Student: I have two sequences here, a target and a nanobody that starts out against it. The target is an HxlR-family transcriptional regulator from bacteria, possibly one domain of it.
Target: MKKQRKPSDFCCPVELTLNVIGGKWKSVILFYLINKGTLRFNEFRRLMPRITLQMLTNQLRELEVDGVVHREVYPQVPPKVEYSLTPFGKSLEPIILLMLEWGRRHEKRLLAGTGEGAEAPLEEMGAPVEVPVRPPRRAYPGRA
Starting nanobody: EVQLVESGGGLVQAGGSLRLSCVASGILLKDFINAWYRQPPGNERDWVATISRNVSVYADSVKGRFTVSRDNAKNTLYLQMNSLEPEDTATYYCWDYKHKIWGQGTLVTVSS

Structure prediction before any mutation:
Amino acid sequence: MKKQRKPSDFCCPVELTLNVIGGKWKSVILFYLINKGTLRFNEFRRLMPRITLQMLTNQLRELEVDGVVHREVYPQVPPKVEYSLTPFGKSLEPIILLMLEWGRRHEKRLLAGTGEGAEAPLEEMGAPVEVPVRPPRRAYPGRA
Amino acid sequence: EVQLVESGGGLVQAGGSLRLSCVASGILLKDFINAWYRQPPGNERDWVATISRNVSVYADSVKGRFTVSRDNAKNTLYLQMNSLEPEDTATYYCWDYKHKIWGQGTLVTVSS
Repeated sequence: MKKQRKPSDFCCPVELTLNVIGGKWKSVILFYLINKGTLRFNEFRRLMPRITLQMLTNQLRELEVDGVVHREVYPQVPPKVEYSLTPFGKSLEPIILLMLEWGRRHEKRLLAGTGEGAEAPLEEMGAPVEVPVRPPRRAYPGRA
Repeated sequence: EVQLVESGGGLVQAGGSLRLSCVASGILLKDFINAWYRQPPGNERDWVATISRNVSVYADSVKGRFTVSRDNAKNTLYLQMNSLEPEDTATYYCWDYKHKIWGQGTLVTVSS
């Protein structure tokens, strides 16, 4: 019942935004659509290997229902399904870019608290960590 | 060969202007996320500006003074820097998020 909410259900406009892009995966999906362009379902799975098939399906469906993502089906065998940003979804780009750069700028601080686990590097989750060809004289974490 | 090559750096008086260029070869910058970063002497590389399609965002320290743009026909990313201050002294790097490539940098020195 995602679309049956009343204005009084929200304490501030940030909640309206979070209702669209909130949670672990939606902003990351949007980043990849900005950074890679049009993508197929299995390309998302390769880019985000920790997302389950059911979660990715649900996230993309919700973004489609919210008018942020366009799903195009090409009638061939097997059918080709592609995902891209709608014009409305493109209006989120400044927000996603600021999230990206904030995460990258504070990467050392944020990773110091998350060193427990086998999480993929940030480059896999929305703030790419460069695999260095040669570290610069002074490295960012993930830029080295 | 895939590379990004910055140019346009140099010595400039405070209050002056420079335009940096970043020419890509072997890849296309068109419609993807590109950024400018800078590394002040003795400090870490710091974010300056990011562009995707025609949307751009800026670090607070440069907002209103710097403008990032891209010429897709020339496969070139630009940084127009106005009202330069000594604190803007750094090596400026372009960055391509899609291909995860840094340029080699161009030095900007702003004298007081």
Where do they meet?

Tutor: Mostly on two stretches of target helix, F31 to K36 and K90 to R104. Binder residues are numbered straight along the chain, not by an antibody scheme. In the model, the binder's I33 (CDR1) sits against target F31, I34, N35 and L97. V57 (CDR2) lies on P94, L97 and L98, while S52 and R53 reach E93. In CDR3, W95 and Y97 cover R104, and Y97 also hydrogen-bonds E101. Keep in mind that the structures and the outcomes are all computed: they are a model's plausible predictions, and no experiment has checked them.

Student: Round one mutates CDR2 with N54->H and V55->S, and CDR3 with K98->L. How do they change binding?

Tutor: Together they are predicted to boost it, so the triple mutant becomes the parent sequence. N54 has no steady contact, whereas H54 lies against target K90 and E93 and hydrogen-bonds E93. S55 stays on P94 as V55 did. K98 only grazes N35 and K36; L98 settles against K36. One likely factor is that leucine removes a positive charge from beside the target's lysine.

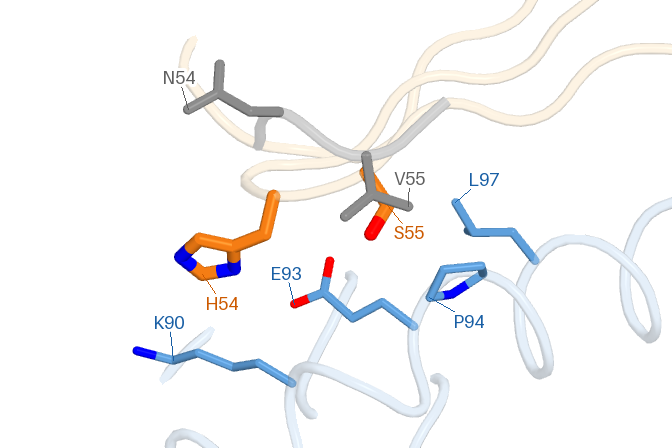
Close-up of V55->S and N54->H, with the old side chains gray, the new ones orange and target residues K90, E93, P94 and L97 blue. Here and below, any dashes link polar atoms that lie close in one sampled model; the text follows the consensus of the predictions, so the two can differ.

Student: Next come D31->G and N34->L in CDR1, plus Y97->W in CDR3. If adopted, are they worth keeping?

Tutor: Yes, predicted binding improves with them, and they join the parent sequence. W97 keeps Y97's contacts with target L100, E101 and R104, including the hydrogen bond to E101. G31 just brushes I34 and N35, and L34 touches nothing steadily. L98 now reaches N35 too. Tryptophan's larger aromatic surface may help, but the three mutations aren't separated.

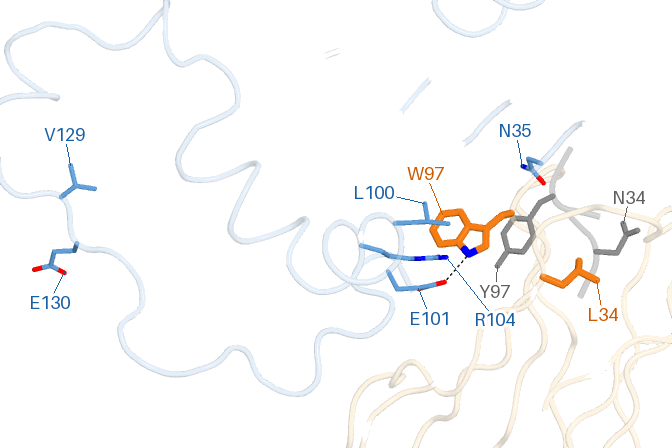
Close-up of Y97->W and N34->L near target residues N35, L100, E101 and R104.

Student: Now G31->K in CDR1, with W95->S and L98->H in CDR3. Which direction does affinity move?

Tutor: Downward, by prediction, so the parent sequence stays. W95 covers target R104, but S95 reaches nothing steadily. L98 rests on N35 and K36, while H98 only grazes R104. K31 has no steady contact either. The binder shifts, and W97 loses its contacts with E101. F32 gains N35 and K36, which doesn't make up the difference. The likely cost is the loss of two large hydrophobic side chains from the interface.

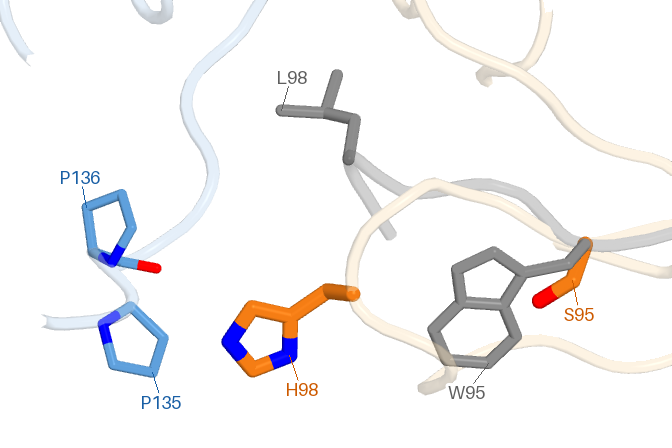
Close-up of L98->H and W95->S, with the old binder laid onto the new pose and target residues P135 and P136 drawn.

Student: A35->D in CDR1 and H54->Q in CDR2: what happens to binding?

Tutor: It likely goes down, and by a lot; the parent sequence is unchanged. The model finds no placement it trusts for this variant, so there are no new contacts to read. In the parent, A35 lies close to target E101, and H54 contacts K90 and E93. An acid at 35 might be repelled by E101, though the pair can't show which mutation matters more.

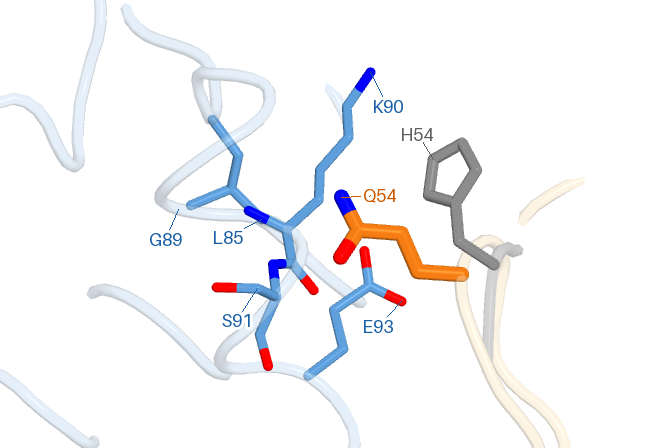
Close-up of H54->Q, with the variant laid onto the earlier design's pose, near target residues K90 and E93.

Student: Is I33->M in CDR1 with L98->D in CDR3 worth pursuing?

Tutor: No, it is predicted to bind worse, and the parent sequence stands. M33 still touches target F31, I34, N35 and L97, but the backbone hydrogen bond from position 33 to N35 is gone. D98 forms a salt bridge with K36 in place of L98's packing on N35 and K36. Opposite charges do suit each other there, yet the new bridge apparently doesn't repay what is lost.

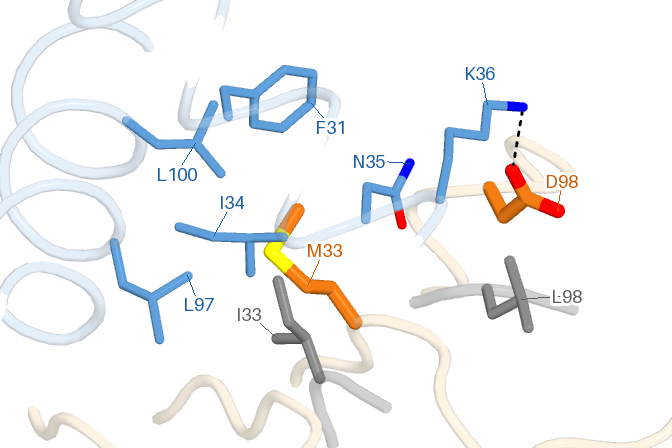
Close-up of I33->M and L98->D near target residues F31, I34, N35, K36, L97 and L100.

Student: L29->I in CDR1 and S52->G in CDR2. Gain, loss or neutral?

Tutor: Gain, by prediction, and both enter the parent sequence. That may surprise you, because S52 hydrogen-bonds target E93 and G52 merely brushes I34, E93 and L97. H54 also loses its side-chain contacts with E93. In exchange, R53's side chain now hydrogen-bonds the backbone of I34 and N35. Tiny glycine may leave its neighbor more room. Position 29 has no steady contact before or after.

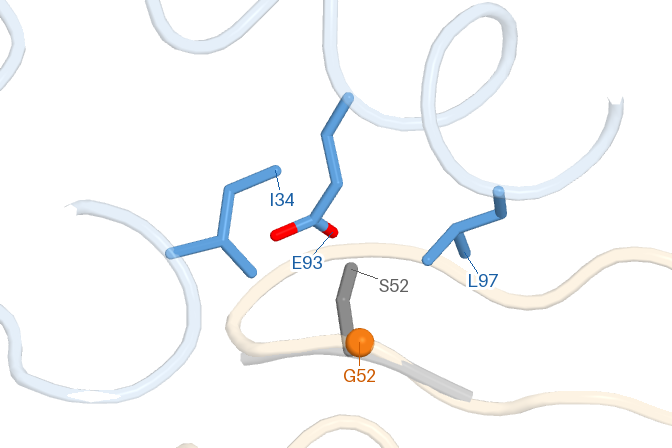
Close-up of S52->G, with the old binder laid onto the new pose, near target residues I34, E93 and L97.

Student: Then I33->V and A35->L in CDR1, with K100->E in CDR3. How do they change binding?

Tutor: They are expected to erode it badly, so the parent sequence stays. V33 keeps F31, N35 and L97 but loses I34 and L100, in keeping with its smaller side chain. Nearby, Y37 and T50 both lose their hydrogen bonds to target E101. L35 and E100 make no steady contact. New contacts from R53 and H54 don't compensate.

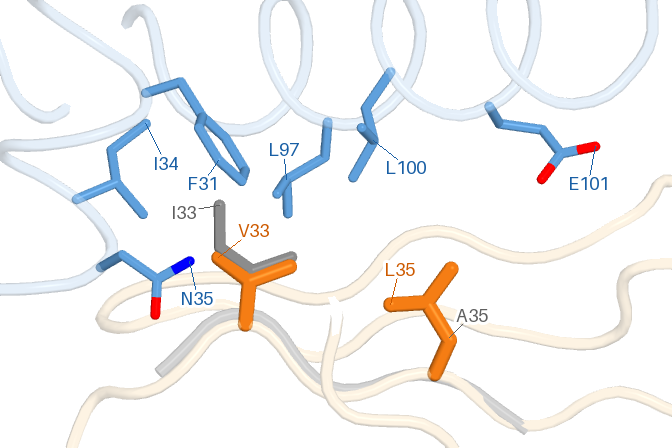
Close-up of I33->V and A35->L near target residues F31, I34, N35, L97, L100 and E101.

Student: W95->D and L98->R, both in CDR3. If adopted, would they be worth keeping?

Tutor: No, binding is predicted to decline sharply, and the parent sequence holds. D95 swaps tryptophan's packing on target R104 for a salt bridge to it. R98 loses L98's contacts with Y32, N35 and K36, perhaps because its positive charge is unwelcome near K36. W97 also lets go of E101 and R104.

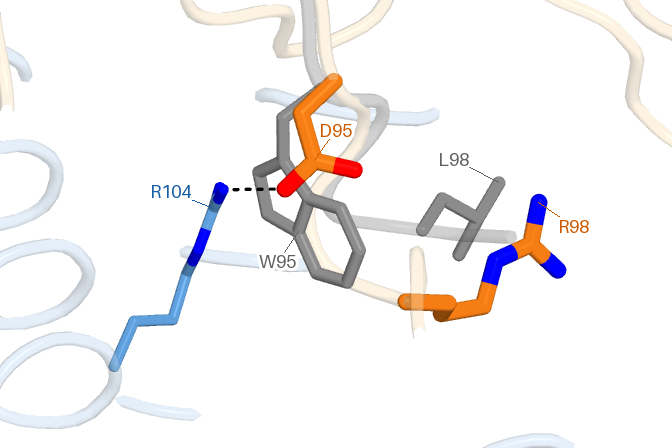
Close-up of L98->R and W95->D, with the old binder laid onto the new pose, near target residue R104.

Student: G31->N and I33->P in CDR1, S55->D in CDR2. Which way does affinity go?

Tutor: Downward again, by a wide predicted margin, with no change of parent sequence. No reliable pose emerges, so only the old contacts can guide us. I33 fills a patch of F31, I34, L97 and L100, and S55 hydrogen-bonds target E93. D55 would set one negative charge beside another, a plausible source of trouble.

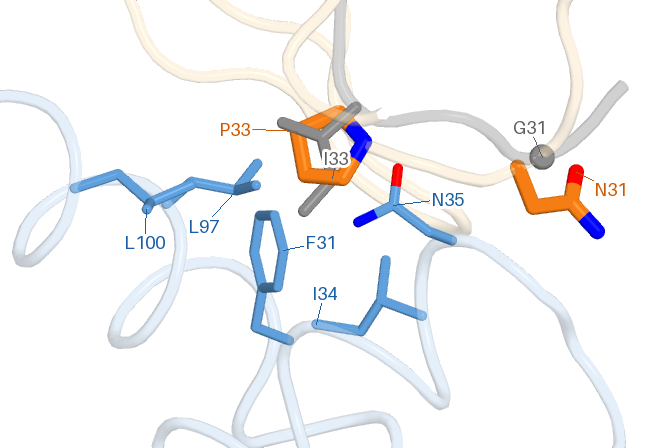
Close-up of I33->P and G31->N, with the variant laid onto the earlier design's pose, near target residues F31, I34, N35, L97 and L100.

Student: What happens with I33->L in CDR1, and I51->V and S55->N in CDR2?

Tutor: Binding likely drops a long way, and the parent sequence remains. These look like gentle swaps: leucine is as greasy as isoleucine, valine is only slightly smaller, and asparagine is still polar. I51 barely meets L97 to begin with. The model again gives no trustworthy pose, and the contacts don't explain so large a fall.

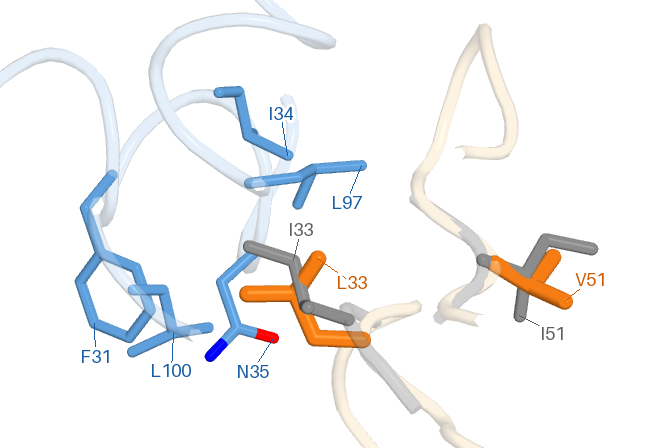
Close-up of I33->L and I51->V near target residues F31, I34, N35, L97 and L100.

Student: K30->D and F32->L, both in CDR1. Worth pursuing for binding?

Tutor: Yes, the pair is predicted to bind better, and it goes into the parent sequence. L32 keeps F32's contact with target N35. K30 only brushes N35, and D30 touches nothing steadily. The contacts don't account for the gain, and the two mutations can't be told apart.

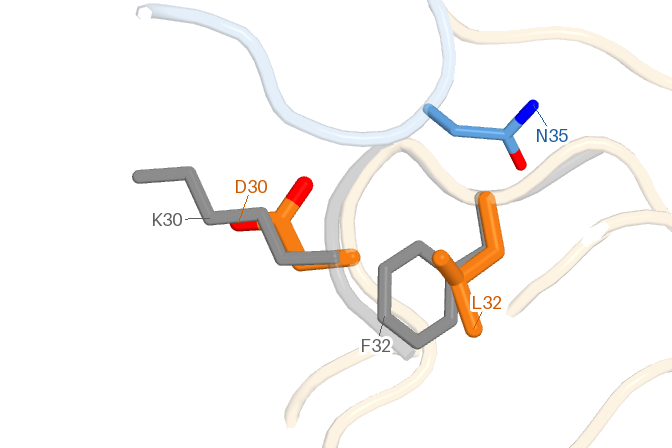
Close-up of F32->L and K30->D near target residue N35.

Student: G31->E in CDR1 and G52->R in CDR2. What label do they get?

Tutor: Loss, and a large one by prediction; the parent sequence is kept. Both glycines lie close to the target, G31 by I34 and N35, G52 by E93 and L97. Each is replaced by a long, charged side chain, which may simply not fit. The model has no dependable pose to confirm that.

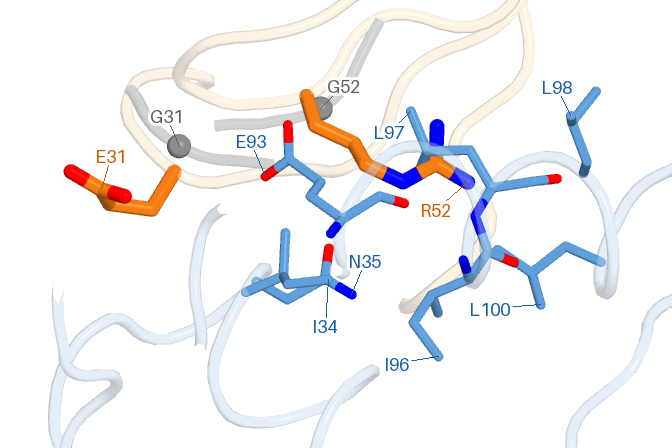
Close-up of G52->R and G31->E, with the variant laid onto the earlier design's pose, near target residues I34, N35, E93 and L97.

Student: I33->Y in CDR1, S55->I and V57->I in CDR2. How is binding changed?

Tutor: It is predicted to be much weaker, so the parent sequence stays put. I55 can't replace the side-chain hydrogen bond S55 makes to target E93, and Y33 is far bulkier than the isoleucine it replaces. V57 rests on P94, L97 and L98, where isoleucine is a mild change. Without a credible pose, the blame can't be divided.

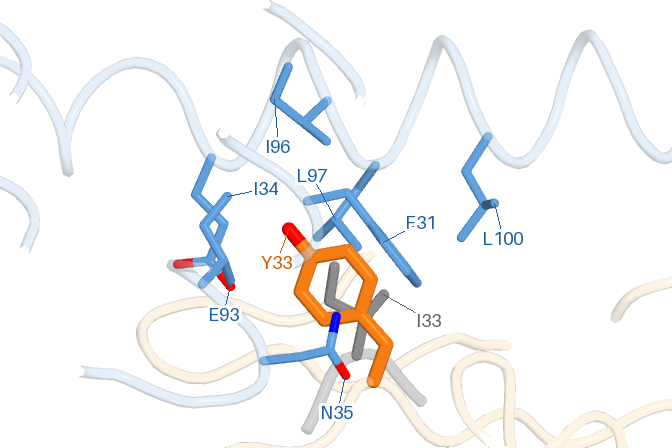
Close-up of I33->Y near target residues F31, I34, N35, L97 and L100.

Student: I33->M returns, this time with L98->P in CDR3. Would you keep them?

Tutor: No, predicted binding falls heavily, and the parent sequence is retained. M33 holds its backbone hydrogen bond to N35 here but loses L100. P98 keeps N35 and gives up Y32 and K36. L32 also leaves N35, and W97 leaves F31. Less hydrophobic contact overall is the likeliest reason.

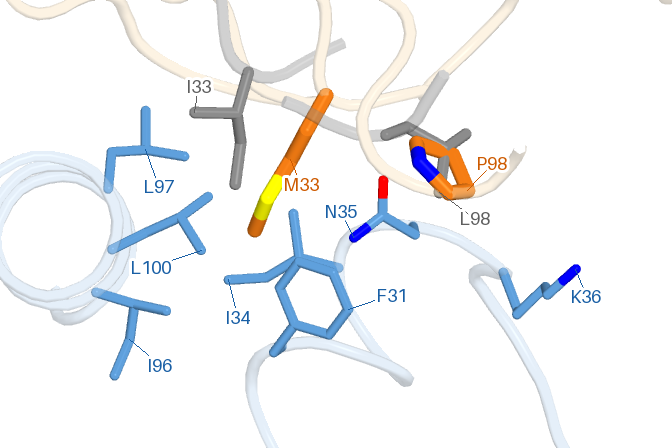
Close-up of I33->M and L98->P near target residues F31, I34, N35, K36, L97 and L100.

Student: And I33->S in CDR1 with G52->R in CDR2: which direction?

Tutor: Steeply downward, by prediction, so the parent sequence is untouched. S33 would put a small polar side chain where I33 meets F31, I34, L97 and L100, a poor match for a greasy patch. R52 brings back the bulk and charge tried earlier. No pose is reliable enough to say which hurts more.

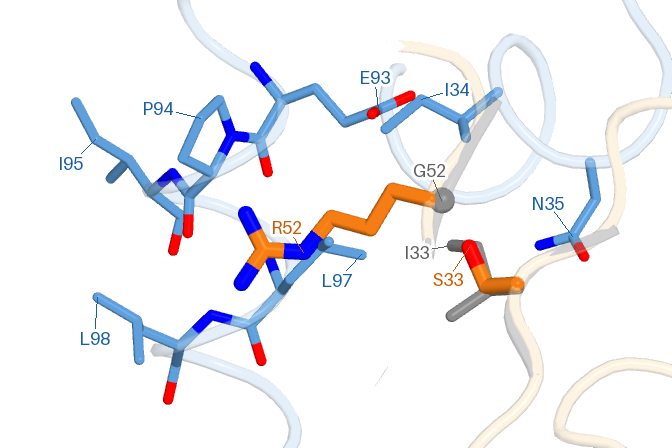
Close-up of I33->S and G52->R, with the variant laid onto the earlier design's pose, near target residues I34, N35, E93, L97 and L98.

Student: So which sequence comes out on top?

Tutor: The parent sequence set by K30->D and F32->L. It is predicted to bind far better than the starting nanobody.
Best design: EVQLVESGGGLVQAGGSLRLSCVASGILIDGLILAWYRQPPGNERDWVATIGRHSSVYADSVKGRFTVSRDNAKNTLYLQMNSLEPEDTATYYCWDWLHKIWGQGTLVTVSS

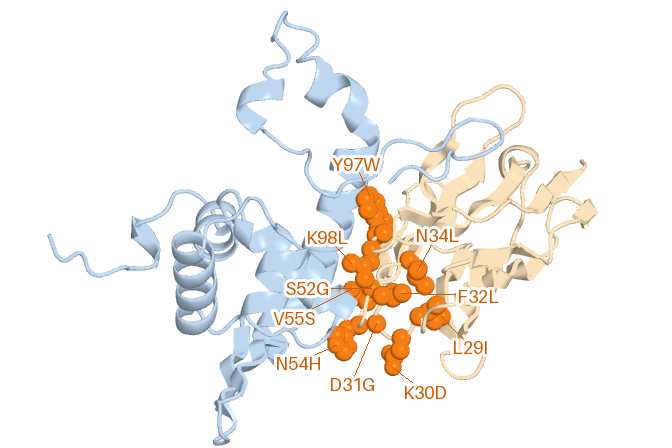
The whole final complex, with the target pale blue, the binder pale orange and the side chains that differ from the start shown as orange spheres.

Student: What does this target want from a binder?

Tutor: The predictions favor a greasy center with polar contacts around it. Position 33 carries much of that center, against F31, I34, L97 and L100. Isoleucine is favored there: M, V, P, L, Y and S all appear in losing rounds, though always with other mutations. Position 98 favors leucine against Y32, N35 and K36; H, D, R and P all coincide with losses. V57 and W47 add hydrophobic contact along the second helix.

Around R104, the favored side chains are aromatic: W95, W97 and W102. Replacing W95 with S or D goes with weaker predicted binding, even when D95 gains a salt bridge. E101 offers hydrogen bonds to Y37, T50 and W97. At E93, serine at 55 does well, while D, N and I sit in losing combinations. R53 is valuable for gripping the backbone of I34 and N35.

Positions 31 and 52 seem to want glycine, so avoid long or charged side chains there. Avoid acids facing E93 or E101, and positive charge beside K36. Since nearly every lesson comes from mutations made together, treat each as a lead to test singly.